The target is an Hpt domain-containing protein from Isoptericola, possibly just one domain of it. Domains of this family pass phosphate groups along bacterial signalling chains. The binder is a minibinder of 85 residues.

Target sequence: MTDSIEARGAEQDRDIEVMARAAVFPRTAARASVDHQPGDLMTVARAWHDLVEDLEGDERAVERFATIWLDLLPRRLAACRRALVAGDDDTARVRLLTLHSSAAMLGLDRFAKIAWRCQDALDASATGTSSARHLARDMIAEAQVSAGLVRTVLSQARWSKR

Starting binder sequence: MKRKRVVRIIRRLFRRFLRYYKKHPERFNFDDEELREYIRLIEEANDKEVSDEEVLELIKEIKNDPEAQEHFPFFLAVFFELLKE

Backbone model:
């Protein structure tokens, strides 16, 4: 559902359009056929319980962190793609580090792994930017799955009302 | 006791960040002296050589520095916001 995009201002619409081109609307069938793997949900839930323990039982703080992650995901992906297209490897590394670390904290292991491989590709060669761009497309496609996982766990946490 | 709880949680998150950093320190080899200084300060806070007040000042500095926030896990900034009462 993209109705919220249409209701936004011009600056927000531009950011969302970059996200939509880069992350949410790839032309691949893979995004349509797989929301998540069975073990992914358990991995995310385990990571969130670990965070809850770190926050001395504050489940709402973890839910808020996850919600903010969802809200920032389009902008973060767009910034990462812009840096890769521009050949700005230093900026790309910063953007990939942010994407990897925040996803790893939430247990989004498949997304985090692809982001890590993009960093490896940048580090590995003078020609690594092309490989990083291909991996970035995989990462952006995985972002849709990752967002779905986060939304699913948020629904369960609210449903459980612990 | 609220202040002590907040600092205890912040130190715990610093340890979590440092575990992440130590796994692949090469990922943080930016030519950015400010980033390296923030990492050093987080290491000191984890070593318990700094007071609770110094830990809170460090989080305040990171909160007021948008460029620094881009280099750390986003949750540090969100965590500070979520711990406001």

Every structure and every binding outcome here is a computed estimate, and only experiments could confirm any of it.

The starting design sits along the target's helices with its own helix 1 as the main contact. That helix is rich in arginine and faces an acidic stretch of the target: R5, R8 and R12 form salt bridges with target E56, and R16 with target D54. I9 lies among them against L55 and E56, and Y20 reaches L97, H100 and S101. In the loop that follows, R27 pairs with target D120, while F28 and F30 cover L97 and its neighbors. Further on, binder E70 pairs with target R95, and F74, at the start of helix 4, rests on target F65. This design is the first parent.

The first variant carries three swaps, I9V, R16I and F28I. In the parent, I9 covers L55 and E56, R16 pairs with D54 and touches L51 and M105, and F28 sits on L97. Per the run, the trio appears to compromise binding badly, so the parent stays. The model settles on no trustworthy pose, so there are no new contacts to read. A likely contributor is R16I, which removes a positive charge facing D54, but the three swaps can't be separated.

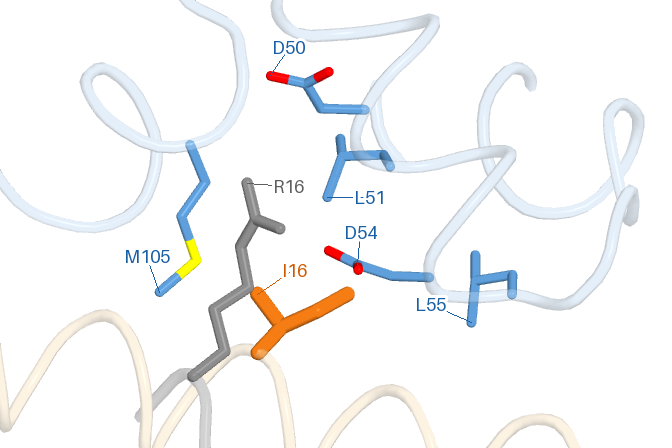
Close-up of R16I, with the old side chain in gray, the new one in orange, and target residues including L51, D54 and M105 in blue. Only one of the repeated predictions is pictured each time, with dashes for its possible hydrogen bonds; the description keeps to bonds found in a majority of the models.

Next is a single swap, E70M. E70 sits in the loop before helix 4, where its side chain pairs with target R95 and its backbone hydrogen-bonds to T98. Re: E70M on this binder, it is predicted to bind the target more loosely, and the parent stays. The new pose is too uncertain to interpret. Methionine has no charge to offer R95, which probably matters here.

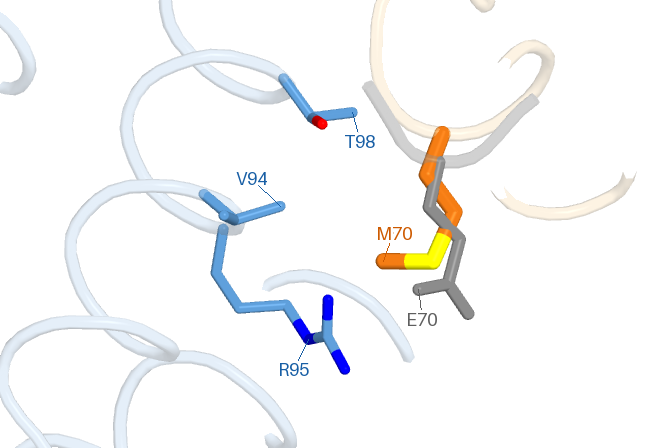
Close-up of E70M, with target residues V94, R95 and T98.

The next variant is F74Y, in helix 4, where the phenylalanine rests on target F65. Its predicted effect is neutral for binding, and the parent stays. Y74 now lies against target M105 instead of F65. Tyrosine keeps the aromatic ring, which may be why one greasy contact can stand in for another.

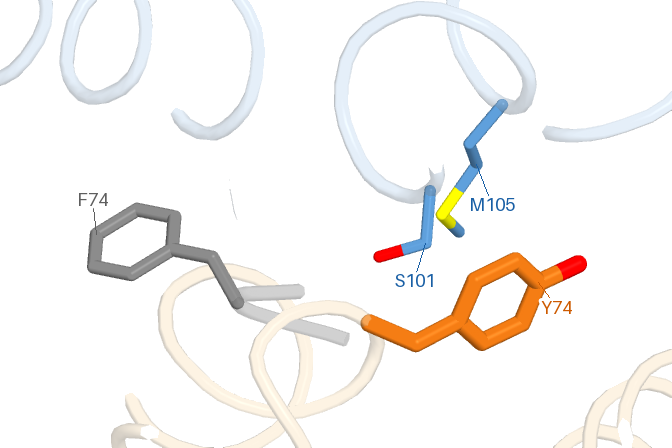
Close-up of F74Y, the old binder laid onto the new pose, with target residues S101 and M105.

E70L comes together with L82A. E70 has the R95 and T98 contacts already described; L82, in helix 4, has no steady contact with the target. The E70L and L82A variant is predicted to be a weaker binder than the parent, which stays. Again no reliable pose emerges. Leucine, like methionine, cannot answer the charge on R95, though L82A may share the blame.

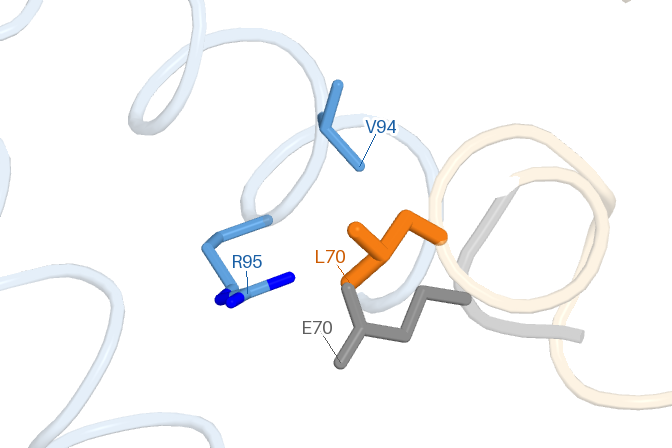
Close-up of E70L, with target residues V94 and R95.

N46V changes a residue in helix 2 that has no steady contact with the target. The verdict on N46V is unchanged predicted binding, and the parent stays. V46 touches nothing steadily either. The modelled pose does shift, and F30 loses its packing on V94 and L97; the contacts don't explain why that costs nothing.

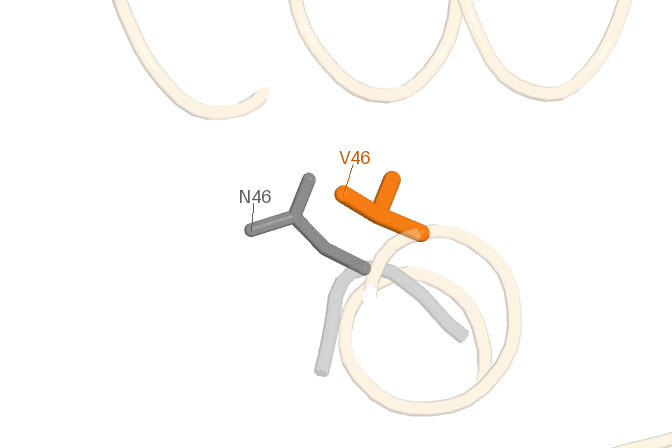
Close-up of N46V, with no target residue close enough to be drawn.

R27H and L82I are tried together. R27 lies in the loop after helix 1, packing on target W116 and Q119 and pairing with D120; L82 still has no steady partner. This variant loses predicted affinity, and the parent stays. No dependable pose comes back. Histidine is shorter and mostly uncharged at neutral pH, so it is probably a poorer partner for D120, but the swaps are not tested apart.

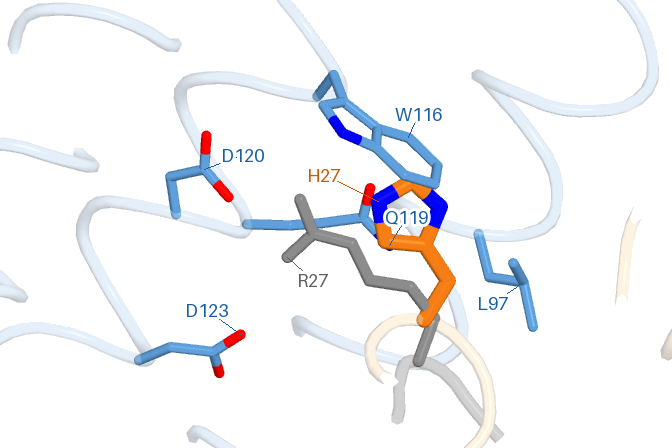
Close-up of R27H, the variant laid onto the earlier design's pose, with target residues including W116, Q119 and D120.

The next pair is R27N and P73I. R27 has the same contacts as before, and P73, at the start of helix 4, has none that are steady. Per the run, the pair appears to compromise binding heavily, and the parent stays. The pose is again unreliable. Asparagine is short and neutral, so the pairing with D120 is probably lost, while the share due to P73I is unknown.

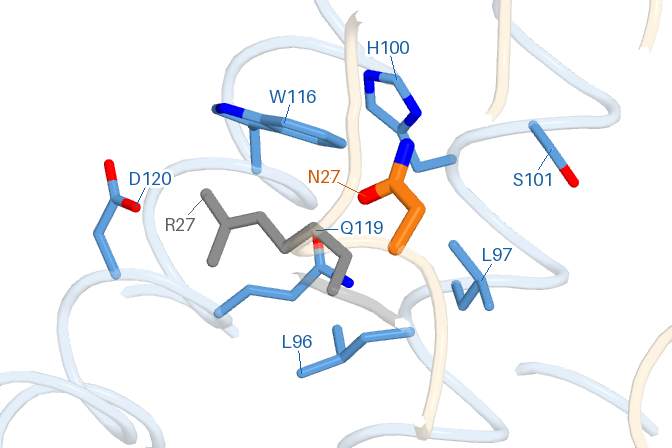
Close-up of R27N, the variant laid onto the earlier design's pose, with target residues including W116, Q119 and D120.

I9V returns, this time with F28R. I9 packs on L55 and E56, and F28 on L97. Re: I9V with F28R, the binder is predicted to hold the target much more loosely, and the parent stays. No pose can be trusted. Arginine puts a charge where an aromatic ring met greasy L97, a plausible cost, though I9V changes at the same time.

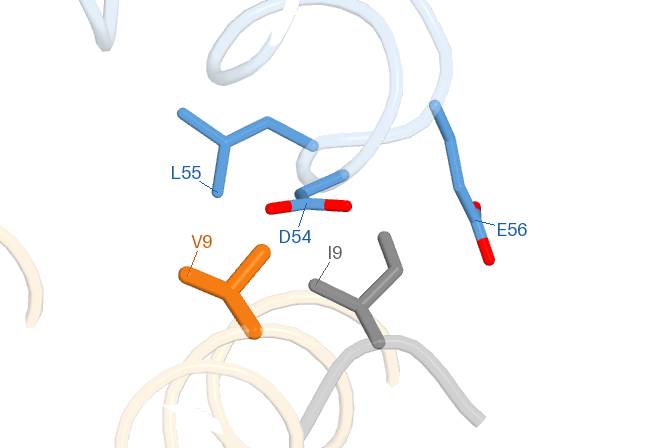
Close-up of I9V, with target residues D54, L55 and E56.

F75Q and L82I both fall in helix 4, at positions with no steady contact in the parent. Their predicted joint effect is favorable for binding, a plain gain, and this variant becomes the new parent, carrying both swaps. The new contacts are faint: Q75 grazes target S101, and I82 grazes L55. Glutamine's polar side chain may suit a serine better than phenylalanine does, but such light touches explain little.

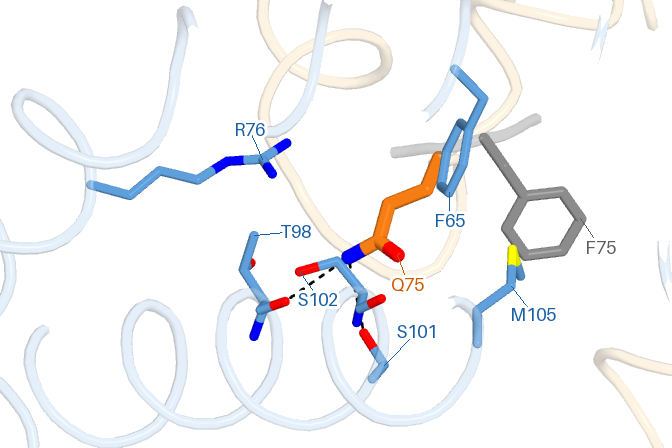
Close-up of F75Q, with target residues including F65, S101 and S102.

On this parent come R16H and E70M. R16 holds its salt bridge with D54, while E70 now only brushes T98, without the earlier pairing to R95. The R16H and E70M variant is predicted to be a much weaker binder than the parent, which stays. The pose is not reliable. The likelier weak point is histidine, a less dependable positive charge opposite D54, yet the pair leaves this unproven.

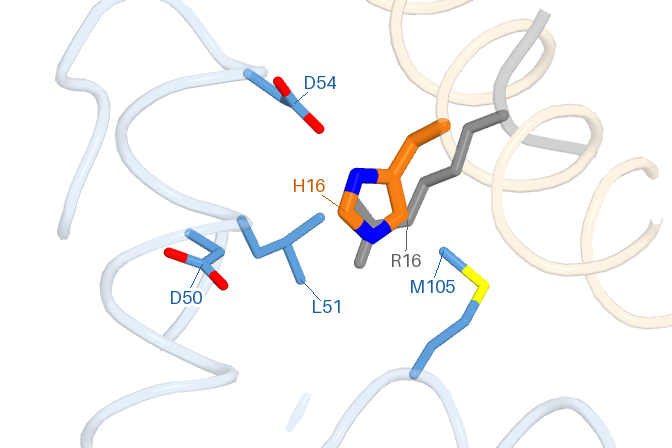
Close-up of R16H, with target residues D50, L51, D54 and M105.

E70M appears once more, now with E26D and V78I. E26, in the loop after helix 1, has no steady contact, E70 brushes T98, and V78, in helix 4, packs on F65. The verdict on the three together is greatly improved predicted binding, and all three are carried into the new parent. M70 lies along target R75, R76 and R95, and its backbone hydrogen-bonds to R95 and T98. I78 covers both F65 and I68; D26 still touches nothing steadily. Elsewhere, R5 gains a salt bridge with D58, and R27 gains hydrogen bonds to W116 and Q119. The larger greasy side chains probably fill more of the surface, but no single swap can claim the gain.

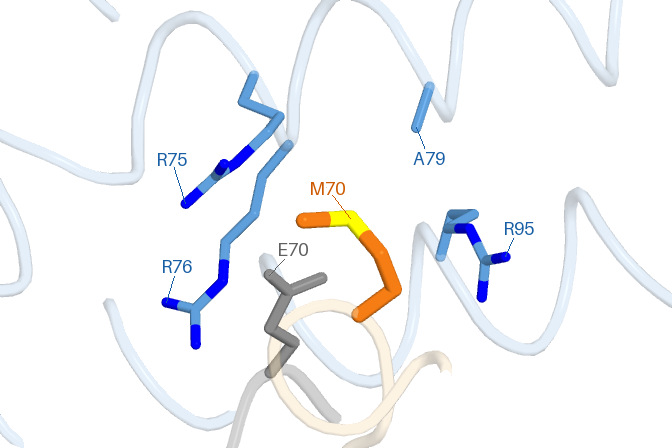
Close-up of E70M, with target residues R75, R76, A79 and R95.

E67F and L83F are next. E67, in the loop before helix 4, pairs with target R95, and L83, in helix 4, grazes L55, D58 and A61. This variant loses a great deal of predicted affinity, and the parent stays. Neither phenylalanine finds a steady contact, and the pose shifts: R12's side chain loses its hydrogen bond to the backbone of D54, though F74 gains M105. Giving up the negative charge facing R95 is one likely cost.

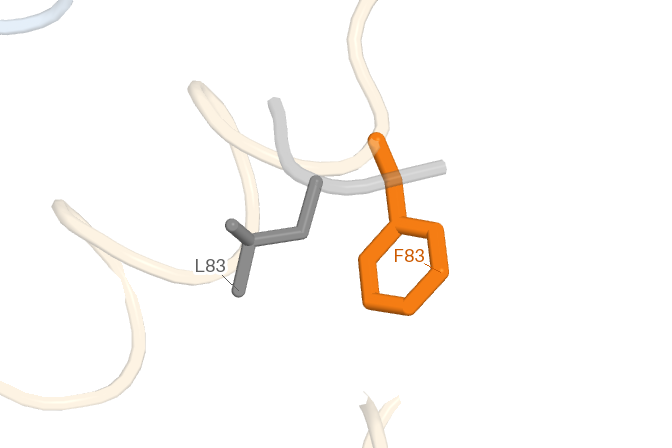
Close-up of L83F, the old binder laid onto the new pose, with no target residue close enough to be drawn.

The next variant combines R12K, R27Y and I78Y. R12 pairs with E56 and its side chain hydrogen-bonds to the backbone of D54; R27 holds W116, Q119 and D120; I78 covers F65 and I68. Per the run, the trio appears to compromise binding severely, and the parent stays. K12 keeps the salt bridge to E56 but not the hydrogen bond. Y27 packs on H100 and W116 without D120, and Y78 has no steady contact. The pose also shifts, and Y20 comes away from H100 and S101. An uncharged tyrosine facing D120 is a plausible part of the loss.

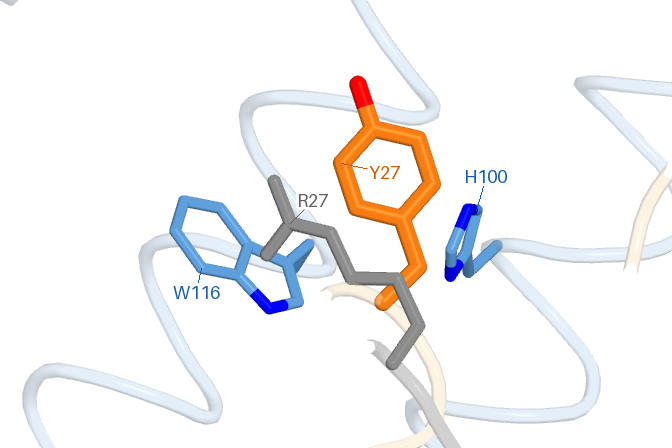
Close-up of R27Y, the old binder laid onto the new pose, with target residues H100 and W116.

R12Y, R16N and E85T are tried together. R12 has the contacts just described, R16 pairs with D54, and E85, at the binder's end, pairs with target R64. Re: this trio, it is predicted to bind the target far more loosely, and the parent stays. Y12 packs on L51, D54 and L55, N16 only grazes M105, and T85 keeps a hydrogen bond to R64 in place of the salt bridge. R5 also loses its pairing with E56 as the pose shifts. All three swaps remove a charge that had an opposite partner, which probably weakens the hold.

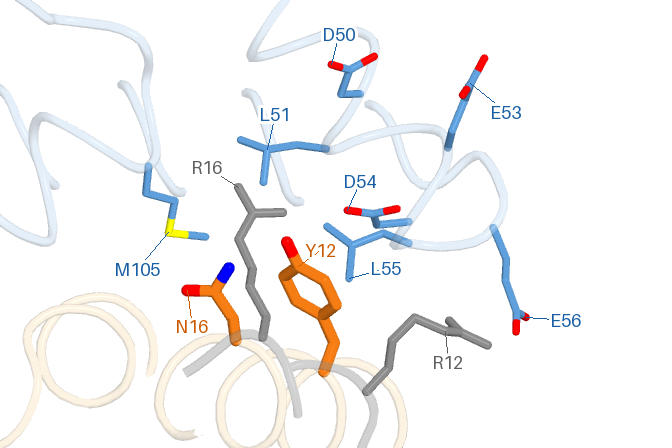
Close-up of R12Y and R16N, with target residues including L51, D54 and E56.

A77V changes a small helix 4 residue that has no steady contact with the target. Its predicted effect is favorable for binding, a plain gain, and the swap joins the new parent. V77 still touches nothing steadily on the target, so the contacts don't account for the improvement.

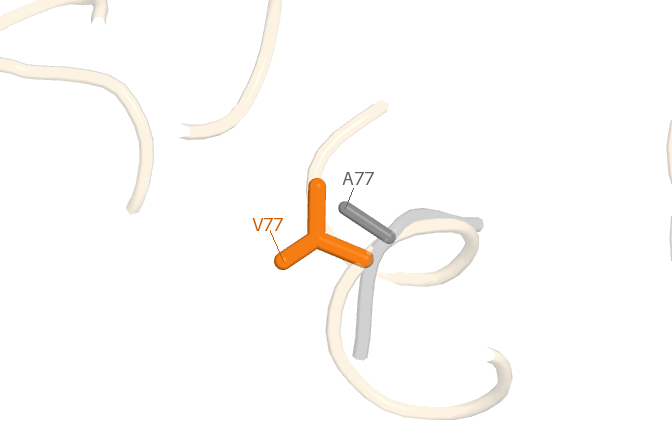
Close-up of A77V, with no target residue close enough to be drawn.

That variant is the best design overall, predicted to bind far more strongly than the start. It carries E26D, E70M, F75Q, A77V, V78I and L82I. In its confident modelled interface, I82 now packs on A61, R64, F65 and I68, and Q75 hydrogen-bonds to S101.

Final binder sequence: MKRKRVVRIIRRLFRRFLRYYKKHPDRFNFDDEELREYIRLIEEANDKEVSDEEVLELIKEIKNDPEAQMHFPFQLVIFFEILKE

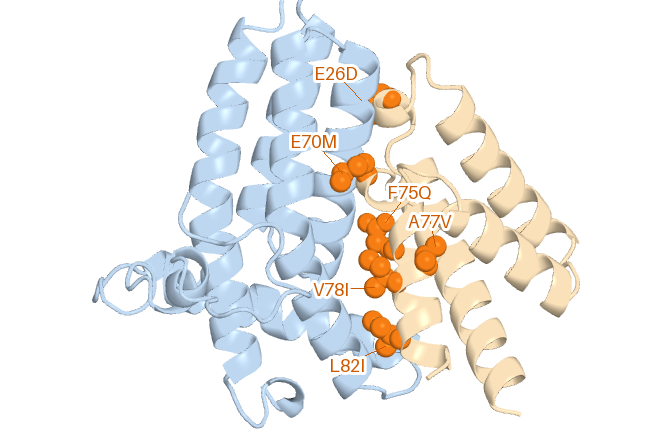
The whole final complex, with the target in pale blue, the binder in pale orange, and the side chains that differ from the start as orange spheres.

What the predictions favor for this target begins with positive charge along helix 1. R5, R8, R12 and R16 face target D54, E56 and D58, and every variant that changes R12 or R16 falls far, though always alongside other swaps. Even lysine at 12 sits in a losing set. R27 wants to stay arginine, next to W116 and D120: histidine, asparagine and tyrosine all appear in weaker variants, again never alone. I9 and F28 are best left greasy and unchanged, since both sets that alter them lose heavily.

On the other side, E67 and E85 offer negative charge to target R95 and R64, and the sets that remove either one do badly. Position 70 depends on its surroundings. Methionine alone hurts the starting design, where E70 pairs with R95, yet it belongs to the strongest set of swaps once that pairing is gone.

Helix 4 needs greasy side chains that fit F65 and I68. Isoleucine at 78 comes with a gain, and tyrosine there with a loss; isoleucine at 82 appears in both a gain and a loss, so its own worth is unsettled. Glutamine at 75 looks suited to S101, while position 74 accepts either phenylalanine or tyrosine. The things to avoid are uncharged replacements for paired arginines, and several changes at once to contacts that already work.